How can a binder hold a surface that offers few charges to pair with? The site considered here, on large ribosomal subunit protein uL11 from Escherichia coli, is a stretch of loops and helices rich in proline and glycine. Proline has no backbone NH to donate, and glycine has no side chain to grip.

The target sequence is: AKKVQAYVKLQVAAGMANPSPPVGPALGQQGVNIMEFCKAFNAKTDSIEKGLPIPVVITVYADRSFTFVTKTPPAAVLLKKAAGIKSGSGKPNKDKVGKISRAQLQEIAQTKAADMTGADIEAMTRSIEGTARSMGLVVED

The starting design, an 89-residue minibinder, is: MDRYERAAERMKRVYEDFKRRNPGEEAQLYWAYQAFLFYMEKYRDADPEEQDRIYEEFVRFARESGSSEVIREFLRLQRDEFEEIRRRR

In silico complex, binder last:
Amino acid sequence: AKKVQAYVKLQVAAGMANPSPPVGPALGQQGVNIMEFCKAFNAKTDSIEKGLPIPVVITVYADRSFTFVTKTPPAAVLLKKAAGIKSGSGKPNKDKVGKISRAQLQEIAQTKAADMTGADIEAMTRSIEGTARSMGLVVED
Amino acid sequence: MDRYERAAERMKRVYEDFKRRNPGEEAQLYWAYQAFLFYMEKYRDADPEEQDRIYEEFVRFARESGSSEVIREFLRLQRDEFEEIRRRR
């Protein structure tokens, strides 16, 4: 089995990995083939909306080879996309910035469940609703 | 040997020279060299309209990525090489 040298954790835009910071310098510091990573990541995320920030954990081995896993985007990112907003509110109780439906919350919960073993969709939906309210979104039925 | 392979060979020689002359910059030089290979391969495989867009991406990358005079000079030489390839398409 290969000996792990390092873990590199990044968020990378789906389909848009390139050698620019932060990807290039982070991987270059570890001696990893940056071109190979960008190509593999872009291929793996080809079915995902381009530009969506994807959390990735890259495992670097002593021989400079690597593997990586991608995770679903953070809930806040998915909520912004679903509500059609660019940023949350600085005053979420006073300044509402958008709307989101419970159906959209449930859809996001199902997307996020892919990262979790034994996910309780109803509990996740309530958690995502809380995140939405903290961003200044009005939750509609 | 095609022109993209010749460009890669010339840039490899430049990279090795910069690495030898600039101990302490090895990680950044490695990163910048890998970036050149990435953009050149992407450019080689693209149709002309996409090639223009890829070239503009590379120019922006080169402009924004210089962390030291050494790296800025290396990226400038990469841009010169890319320009030569672009002129001959």
């Amino acid at each position: 089995a290969k000996k792990v040298q390092a873990y590199v954790k990044l968020q990378v835009a789906a389909g848009m990995a390139n050698p620019s910071p932060p990807v290039g310098p982070a991987l270059g510091q570890q001696g990893v083939n940056i071109m190979e990573f960008c190509k593999a990541f872009n291929a793996k995320t080809d079915s995902i909306e381009k530009g969506l920030p994807i959390p990735v954990v890259i495992t670097v081995y002593a021989d400079r080879s690597f593997t990586f896993v991608t995770k679903t985007p953070p809930a806040a990112v998915l909520l912004k996309k679903a509500a059609g907003i660019k940023s949350g509110s600085g005053k979420p109780n006073k300044d509402k910035v958008g709307k989101i439906s419970r159906a959209q919350l449930q859809e996001i919960a199902q997307t996020k469940a892919a990262d979790m073993t034994g996910a309780d969709i109803e509990a996740m939906t309530r958690s995502i609703e809380g995140t939405a309210r903290s961003m200044g979104l009005v939750v509609e039925d | 040997m095609d022109r993209y392979e010749r460009a890669a060979e010339r840039m490899k020689r430049v990279y090795e020279d910069f690495k030898r002359r600039n101990p302490g910059e090895e990680a950044q030089l490695y990163w910048a060299y890998q970036a050149f290979l990435f953009y050149m391969e992407k450019y080689r495989d693209a149709d002309p309209e996409e090639q223009d867009r890829i070239y503009e991406e590379f120019v922006r990358f080169a402009r924004e990525s210089g962390s030291s005079e050494v790296i800025r000079e290396f990226l400038r030489l990469q841009r010169d090489e890319f320009e030569e390839i672009r002129r001959r398409r």

Every structure and every change in binding described here is computed rather than measured. Each variant is made from the best design so far, called the template, and compared with it.

## Neighboring aromatics

The starting design has no reliable modelled position on the target, so its contacts are unknown. Would Tyr30Phe and Trp31Tyr, in binder helix 2, be worth keeping? No, predicted binding declines. The variant cannot be placed confidently either, leaving no contacts to explain the result.

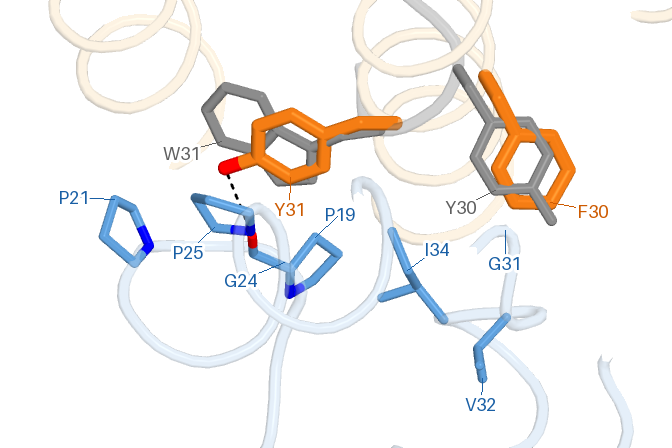
Trp31Tyr and Tyr30Phe, with old side chains in gray and new ones in orange, beside target residues in blue, including Pro19, Pro21, Gly31 and Val32. Here and below, any dashes link polar atoms that lie close in one sampled model; the text goes by what most predictions agree on, which may be fewer bonds.

## Two helices and a loop

If we make Lys19Arg in helix 1, Phe38Tyr in helix 2 and Ser65His in a loop of the same unplaced design, do we lose affinity? No, we gain a little in the prediction, and this becomes the template.

A pose emerges, with binder Tyr38 against target Asn18 and Pro19, and His65 against target Pro21. Arg19 finds no lasting partner. Flat rings pack well on proline, which may explain the gain, though no single mutation can be credited.

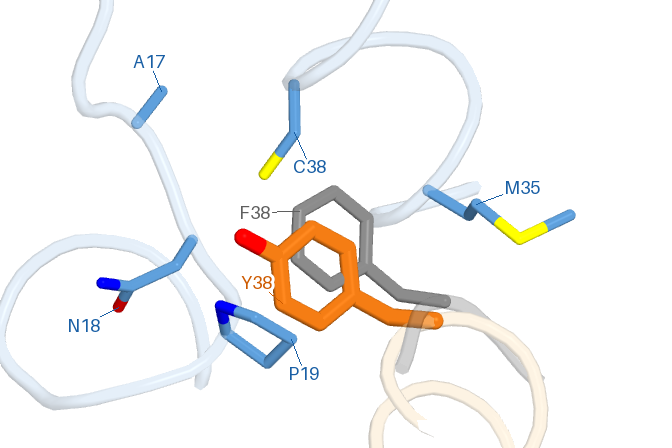
Phe38Tyr beside target Asn18, Pro19, Met35 and Cys38.

## Alanines in helix 2

Binder Ala27 grazes target Gly28 and Gln29, while Ala35 rests on target Pro19. Would Ala27Pro with Ala35Gly count as affinity maturation? Yes, predicted affinity rises, and both are carried forward.

Pro27 settles against target Gln29, and Gly35 only brushes Pro19. Binder Glu64 hydrogen-bonds to target Ser20 and replaces His65 against Pro21. Proline may steady the beginning of the helix, while glycine may make room for the target loop.

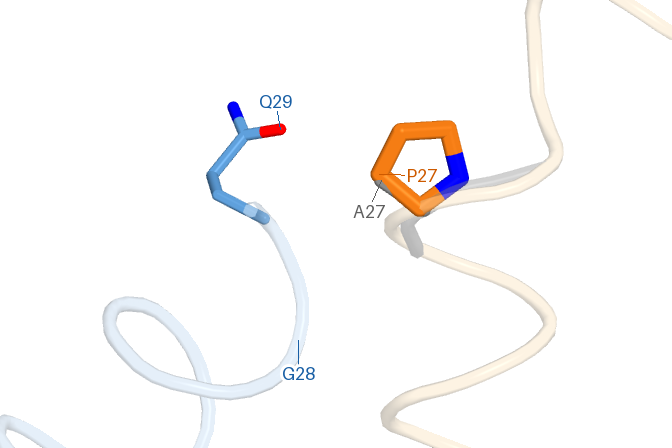
Ala27Pro beside target Gly28 and Gln29.

## Asp17, Met40 and Glu84

None of these binder residues holds a target contact. Does a variant with Asp17Arg, Met40Leu and Glu84Arg gain or lose affinity relative to the template? It loses predicted affinity and is set aside. It can no longer be placed reliably, and the contacts do not say why.

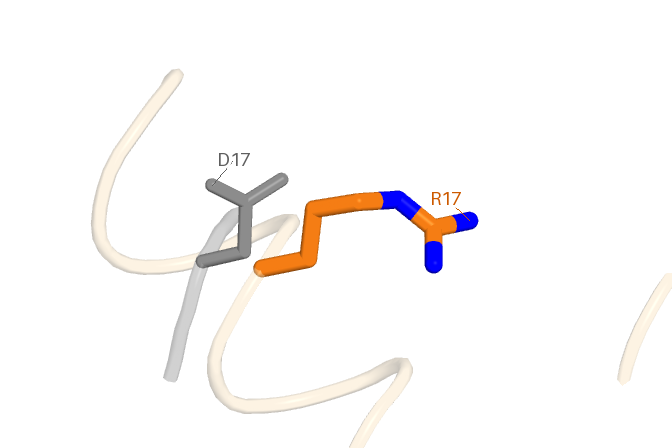
Asp17Arg, with no target residue near enough to draw.

## Two glutamates and a tryptophan

Binder Tyr39 lies on target Pro19, whereas Lys12 and Gln28 have no regular partner. Do Lys12Glu, Gln28Glu and Tyr39Trp do anything to binding? Yes, they are predicted to strengthen it, and all three join the template.

Trp39 covers target Asn18 as well as Pro19, while neither glutamate engages the target. The broader ring is a plausible contributor, but its effect is not separated from the change in charge.

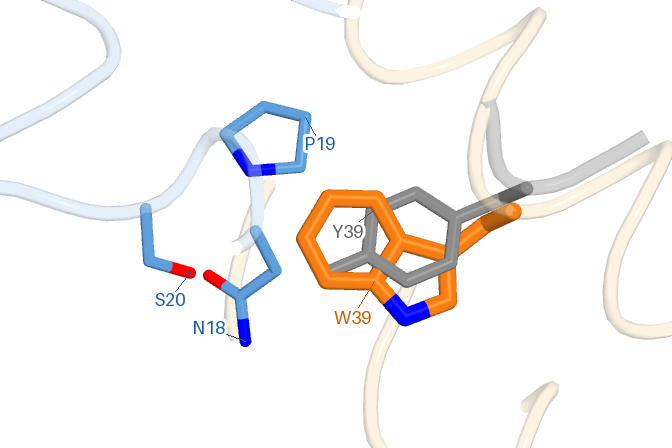
Tyr39Trp beside target Asn18, Pro19 and Ser20.

## A loop glycine

Binder Gly66 makes no lasting contact with the target. What is the verdict on Gly66Phe? It is favorable, with stronger predicted binding, and the mutation is kept.

Phe66 does not engage the target either, but neighboring His65 returns to target Pro21 in place of binder Glu64. Replacing a flexible glycine may restrict the loop to a more useful shape.

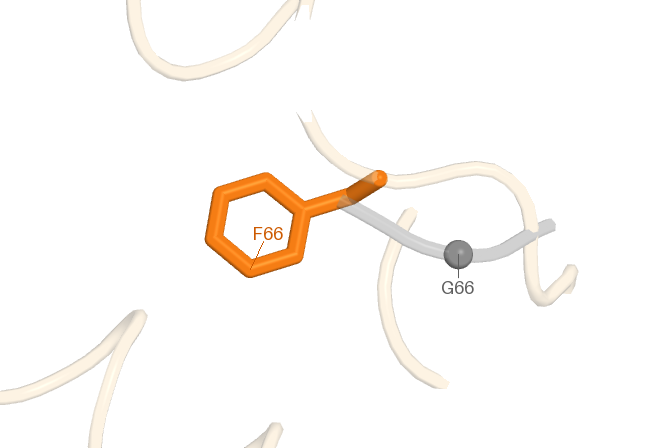
Gly66Phe, with no target residue close enough to show.

## A loop alanine

Binder Ala46 also lacks a target partner. Would Ala46Gly be worth adopting? No, modelled binding declines, so alanine stays. Gly46 gains no contact, and binder Leu37 loses its packing against target Met35. Added flexibility may unsettle the preceding helix.

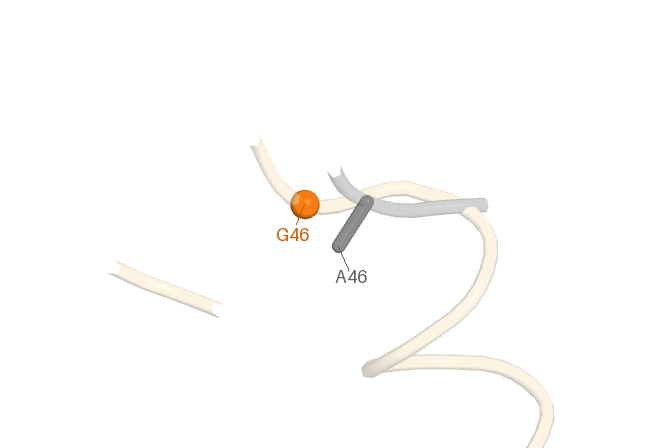
Ala46Gly, with no target residue in drawing range.

## The glutamine at 34

Binder Gln34, in helix 2, leans on target Ile34 and hydrogen-bonds to the backbone of target Ile34 and Met35. If we make Gln34Ser, do we lose affinity? Yes, predicted affinity falls, and the template stands.

Ser34 still touches Ile34 but loses the hydrogen bonds, probably because it is too short. Binder Tyr38 also leaves target Met35. New packing by binder Tyr30 on Ile34 and Trp31 on Pro19 apparently cannot compensate.

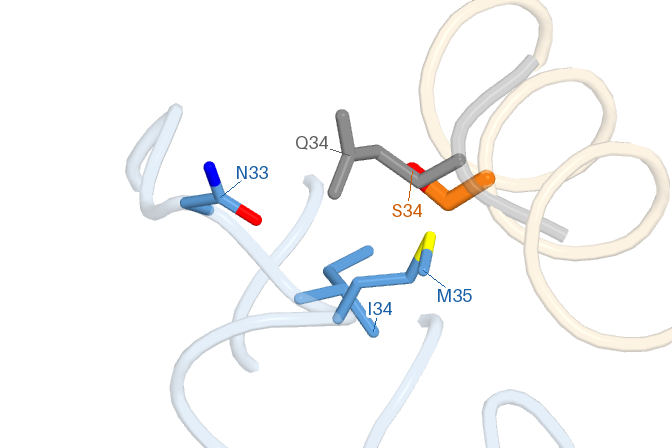
Gln34Ser beside target Asn33, Ile34 and Met35.

## Helix 1 and a hydroxyl

Binder Tyr38 spans target Asn18, Pro19, Met35 and Cys38, while Phe18 and Arg21 sit outside the interface. Do Phe18Ala, Arg21Glu and Tyr38Phe bring a gain or a loss? Neither is predicted, and the template is unchanged. Phe38 keeps the same partners, suggesting that the ring does the packing without needing its hydroxyl.

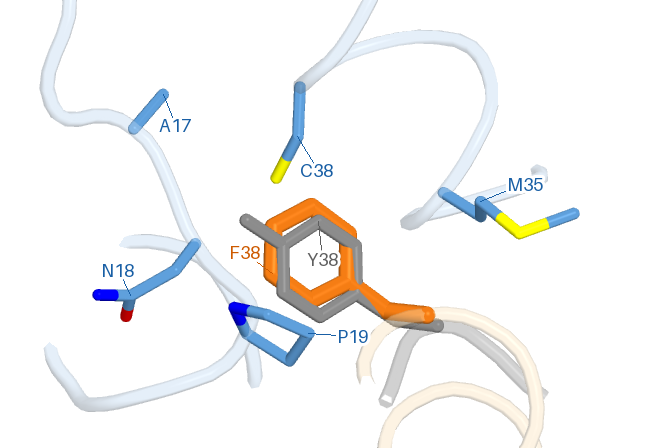
Tyr38Phe beside target Asn18, Pro19, Met35 and Cys38.

## Glu25, Ile71 and Asp80

Would Glu25Asp, Ile71Ala and Asp80Arg, all at binder positions without stable target contacts, mature affinity? No, computed affinity stays flat, and they are dropped. The new residues remain unengaged. Binder His65 picks up target Ser20 while Leu37 lets go of target Met35, shifts that may offset each other.

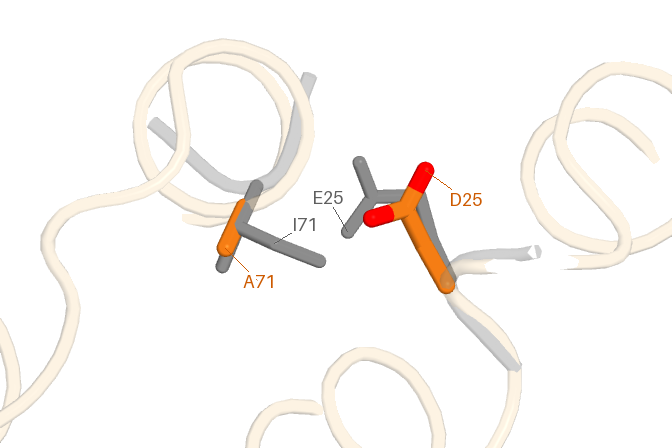
Glu25Asp and Ile71Ala, with no target residue near enough to appear.

## Reversing a charge

Binder Glu28 belongs to helix 2 but has no consistent target partner. Does Glu28Arg affect binding at all? Not really; it is neutral in the prediction and is not kept. Binder Tyr30 adds a hydrogen bond to the backbone of target Asn33, but Arg28 pairs with nothing on the target, which may be why its charge matters little.

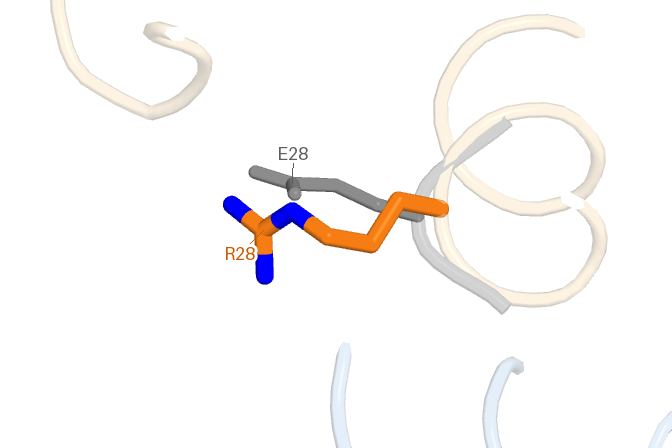
Glu28Arg, with no target residue close enough to draw.

## Revisiting 27 and 39

Binder Pro27 meets target Gln29, Trp39 covers target Asn18 and Pro19, and Arg6 is outside the interface. What is the verdict on Arg6Glu, Pro27Ala and Trp39Tyr? Predicted binding shows no real change, so the template stays.

Ala27 still reaches Gln29. Tyr39 keeps only Pro19, while binder His65 gains packing and a hydrogen bond with target Ser20. Neither proline nor tryptophan seems essential in this setting.

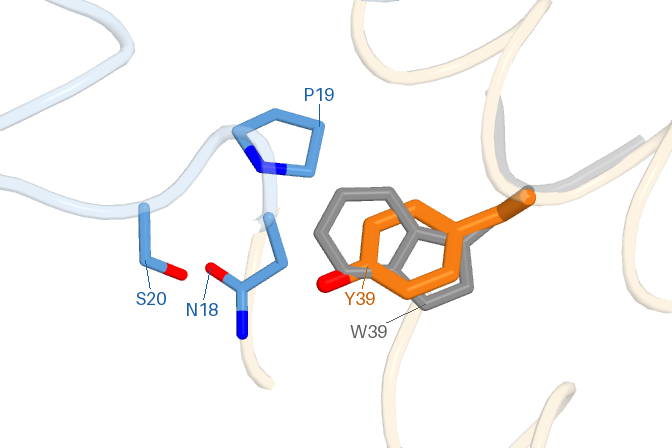
Trp39Tyr beside target Asn18, Pro19 and Ser20.

## Three rings of helix 2

Binder Tyr30 lies across target Gly28, Gly31 and Val32, hydrogen-bonding to the backbone of the latter two. Tyr38 and Trp39 share target Asn18 and Pro19, with Tyr38 also reaching Met35 and Cys38. Would Tyr30Asn, Tyr38Phe and Trp39Tyr be worth keeping? No, predicted binding declines sharply.

Asn30 retains only the Gly31 packing and the Val32 hydrogen bond. Phe38 loses Met35 and Cys38, and Tyr39 loses Asn18. Binder Gln34 gives up its bond to target Ile34, and Phe61 leaves target Ser20. Target Arg64 forms a salt bridge with binder Glu26 but also nears the like charge of binder Arg19. Losing the broad ring at 30 may shift the whole interface, though this variant alone cannot establish that.

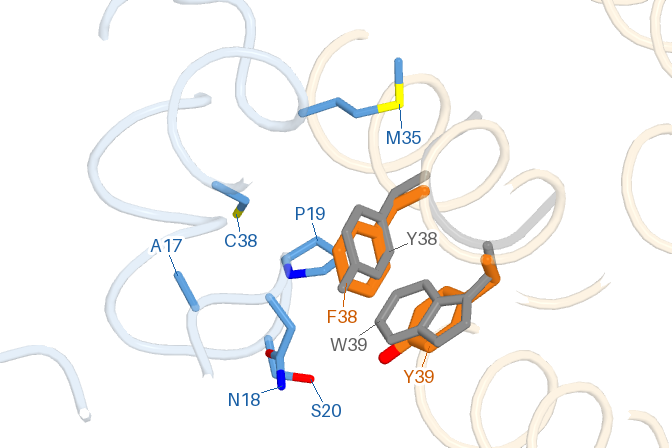
Tyr38Phe and Trp39Tyr beside target Asn18, Pro19, Met35 and Cys38.

## Two rings and Asp47

Binder Tyr38 and Trp39 again start on target Asn18 and Pro19, and loop residue Asp47 has no partner. If we make Tyr38Phe, Trp39Tyr and Asp47Ser, do we lose affinity? No, predicted affinity holds level, and the template remains.

Phe38 keeps all of tyrosine's partners, Tyr39 loses Asn18, and binder His65 touches and hydrogen-bonds to target Ser20. Since both ring mutations are tolerated here, Tyr30Asn is the likely cause of the previous loss.

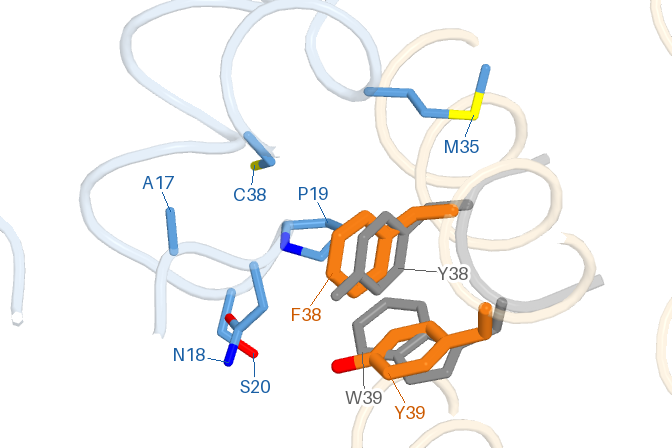
Tyr38Phe and Trp39Tyr with target Ala17 through Ser20, Met35 and Cys38.

## Asp17 and Val70

Neither binder residue engages the target. Does Asp17Arg with Val70Ala raise or lower affinity? Neither, in the prediction, and the pair is left out. The replacements make no lasting contacts, and Asp17Arg now looks less likely to explain the earlier loss alongside Met40Leu and Glu84Arg.

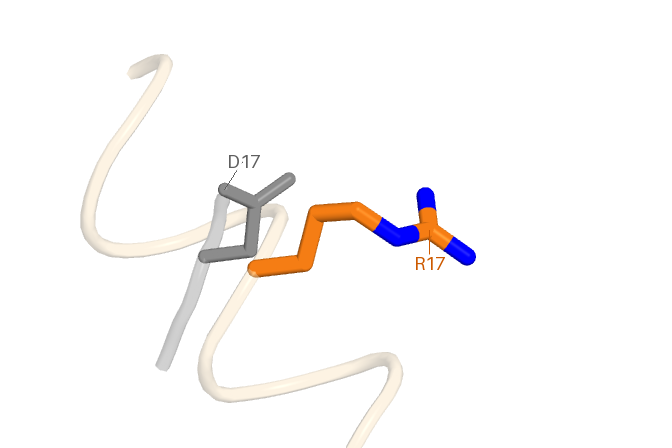
Asp17Arg, with the target too distant to draw.

## Trp39 and Val70

Would Trp39Tyr, at the ring covering target Asn18 and Pro19, mature affinity when paired with Val70Ala outside the interface? No, expected affinity stays flat, and the template is retained. Tyr39 holds only Pro19, Ala70 has no partner, and binder His65 hydrogen-bonds to target Ser20. Covering the proline may be enough at position 39.

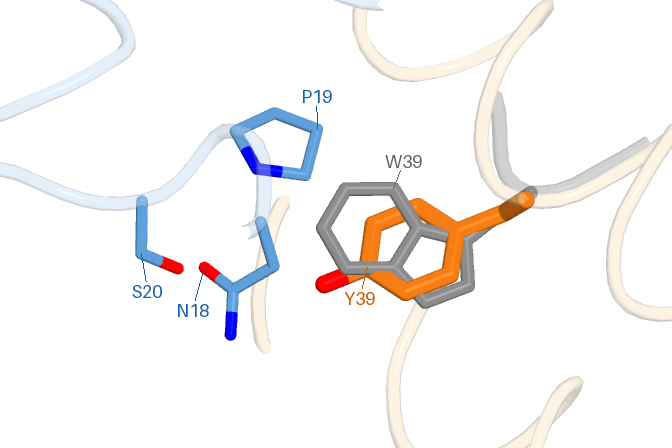
Trp39Tyr near target Asn18, Pro19 and Ser20.

## Two rings and His65

Binder His65 rests on target Pro21, with Tyr38 and Trp39 around target Pro19. Do Tyr38Phe, Trp39Tyr and His65Phe do anything to binding? Not really; they are predicted to be neutral and are not adopted.

Phe38 preserves its position's contacts, Tyr39 gives up target Asn18, and Phe65 covers target Ser20 and Pro21. A ring at 65 seems able to serve without histidine's polar atoms.

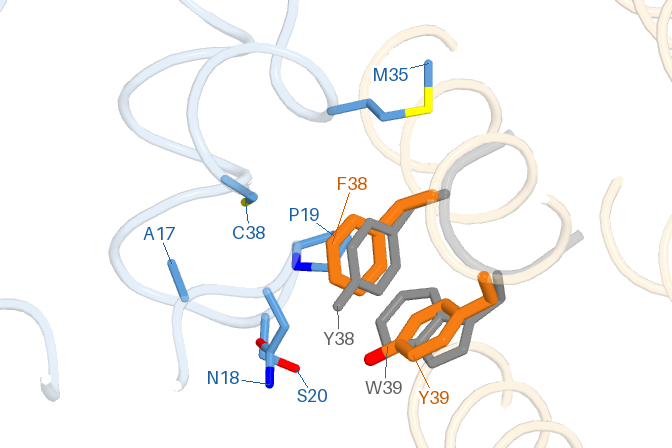
Tyr38Phe and Trp39Tyr near target Asn18, Pro19, Ser20, Met35 and Cys38.

## Smaller side chains along helix 2

Binder Trp31 hydrogen-bonds to the backbone of target Pro19 and lies against Pro21, Gly24 and Pro25. Gln34 bonds to the target backbone at Ile34 and Met35, and Trp39 covers Asn18 and Pro19. What is the verdict on Trp31Asn, Gln34Ser and Trp39Val? It is unfavorable, with far weaker predicted binding, and the variant is discarded.

No reliable pose remains. Gln34Ser is already costly alone, and removing two large rings probably adds to the damage, though their shares cannot be separated.

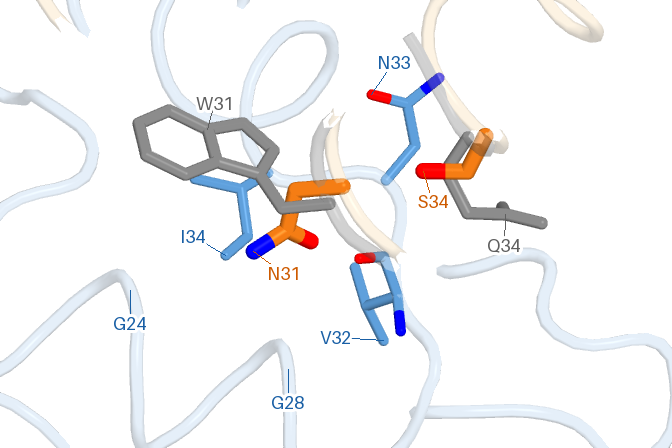
Trp31Asn and Gln34Ser, with the old binder laid onto the new pose, near target Gly24, Gly28, Val32, Asn33 and Ile34.

## Arginines in helix 4

Binder Leu77 and Glu84 have no target partners. Would Leu77Arg and Glu84Arg be worth keeping? Not especially; predicted binding barely changes, and neither arginine engages the target. With Asp17Arg and Glu84Arg each tolerated, suspicion for their earlier joint loss falls on Met40Leu, although it is never tested alone and the template has since changed.

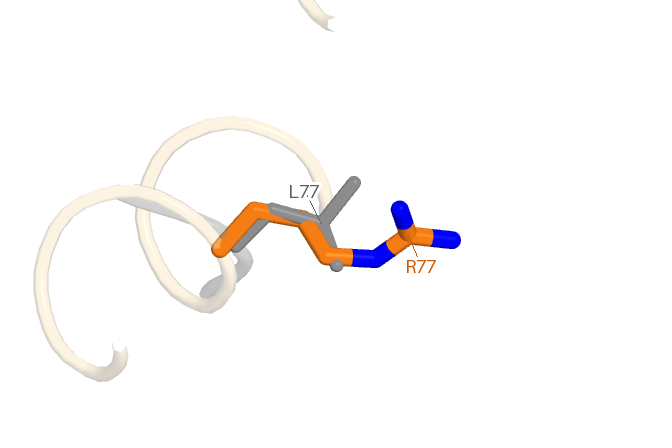
Leu77Arg, with no target residue near enough to show.

## What this surface asks of a binder

The best design overall is the template established by Gly66Phe: MDRYERAAERMERVYEDFRRRNPGEEPELYWAYQGFLYWMEKYRDADPEEQDRIYEEFVRFAREHFSSEVIREFLRLQRDEFEEIRRRR

It also carries Lys12Glu, Lys19Arg, Ala27Pro, Gln28Glu, Ala35Gly, Phe38Tyr, Tyr39Trp and Ser65His. Its predicted binding is far better than that of the start, with moderate confidence in the modelled interface.

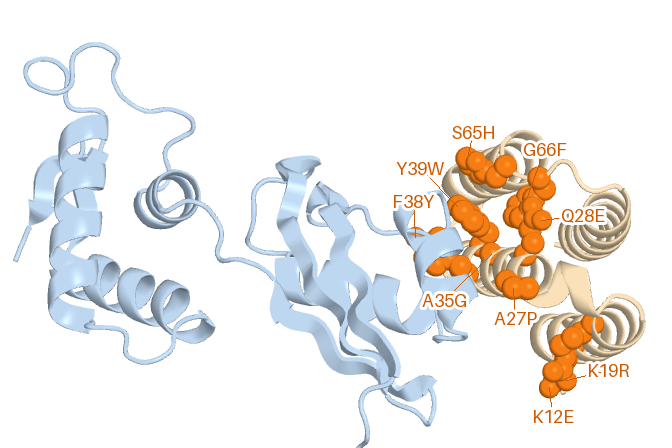
The final complex, with the target in pale blue, the binder in pale orange and side chains that differ from the start as orange spheres.

The predictions favor an interface carried by binder helix 2, with aromatic rings laid over the target's prolines and glycines and polar groups reaching its backbone. Tyr30 and Trp31 do both jobs, and position 34 favors glutamine's reach over serine's. Around target Pro19, binder position 38 accepts tyrosine or phenylalanine, and 39 accepts tryptophan or tyrosine, with a small residue nearby at 35.

At the edges, binder Pro27 or Ala27 meets target Gln29, Leu37 meets target Met35, and Glu41 forms a salt bridge with target Lys39. Binder Phe61 and a histidine or phenylalanine at 65 cover target Pro19 through Pro21.

The predictions argue against shrinking the central side chains, most clearly at binder positions 30 and 34, and against glycine at loop positions 46 and 66. Changing charges away from the interface mostly makes little predicted difference.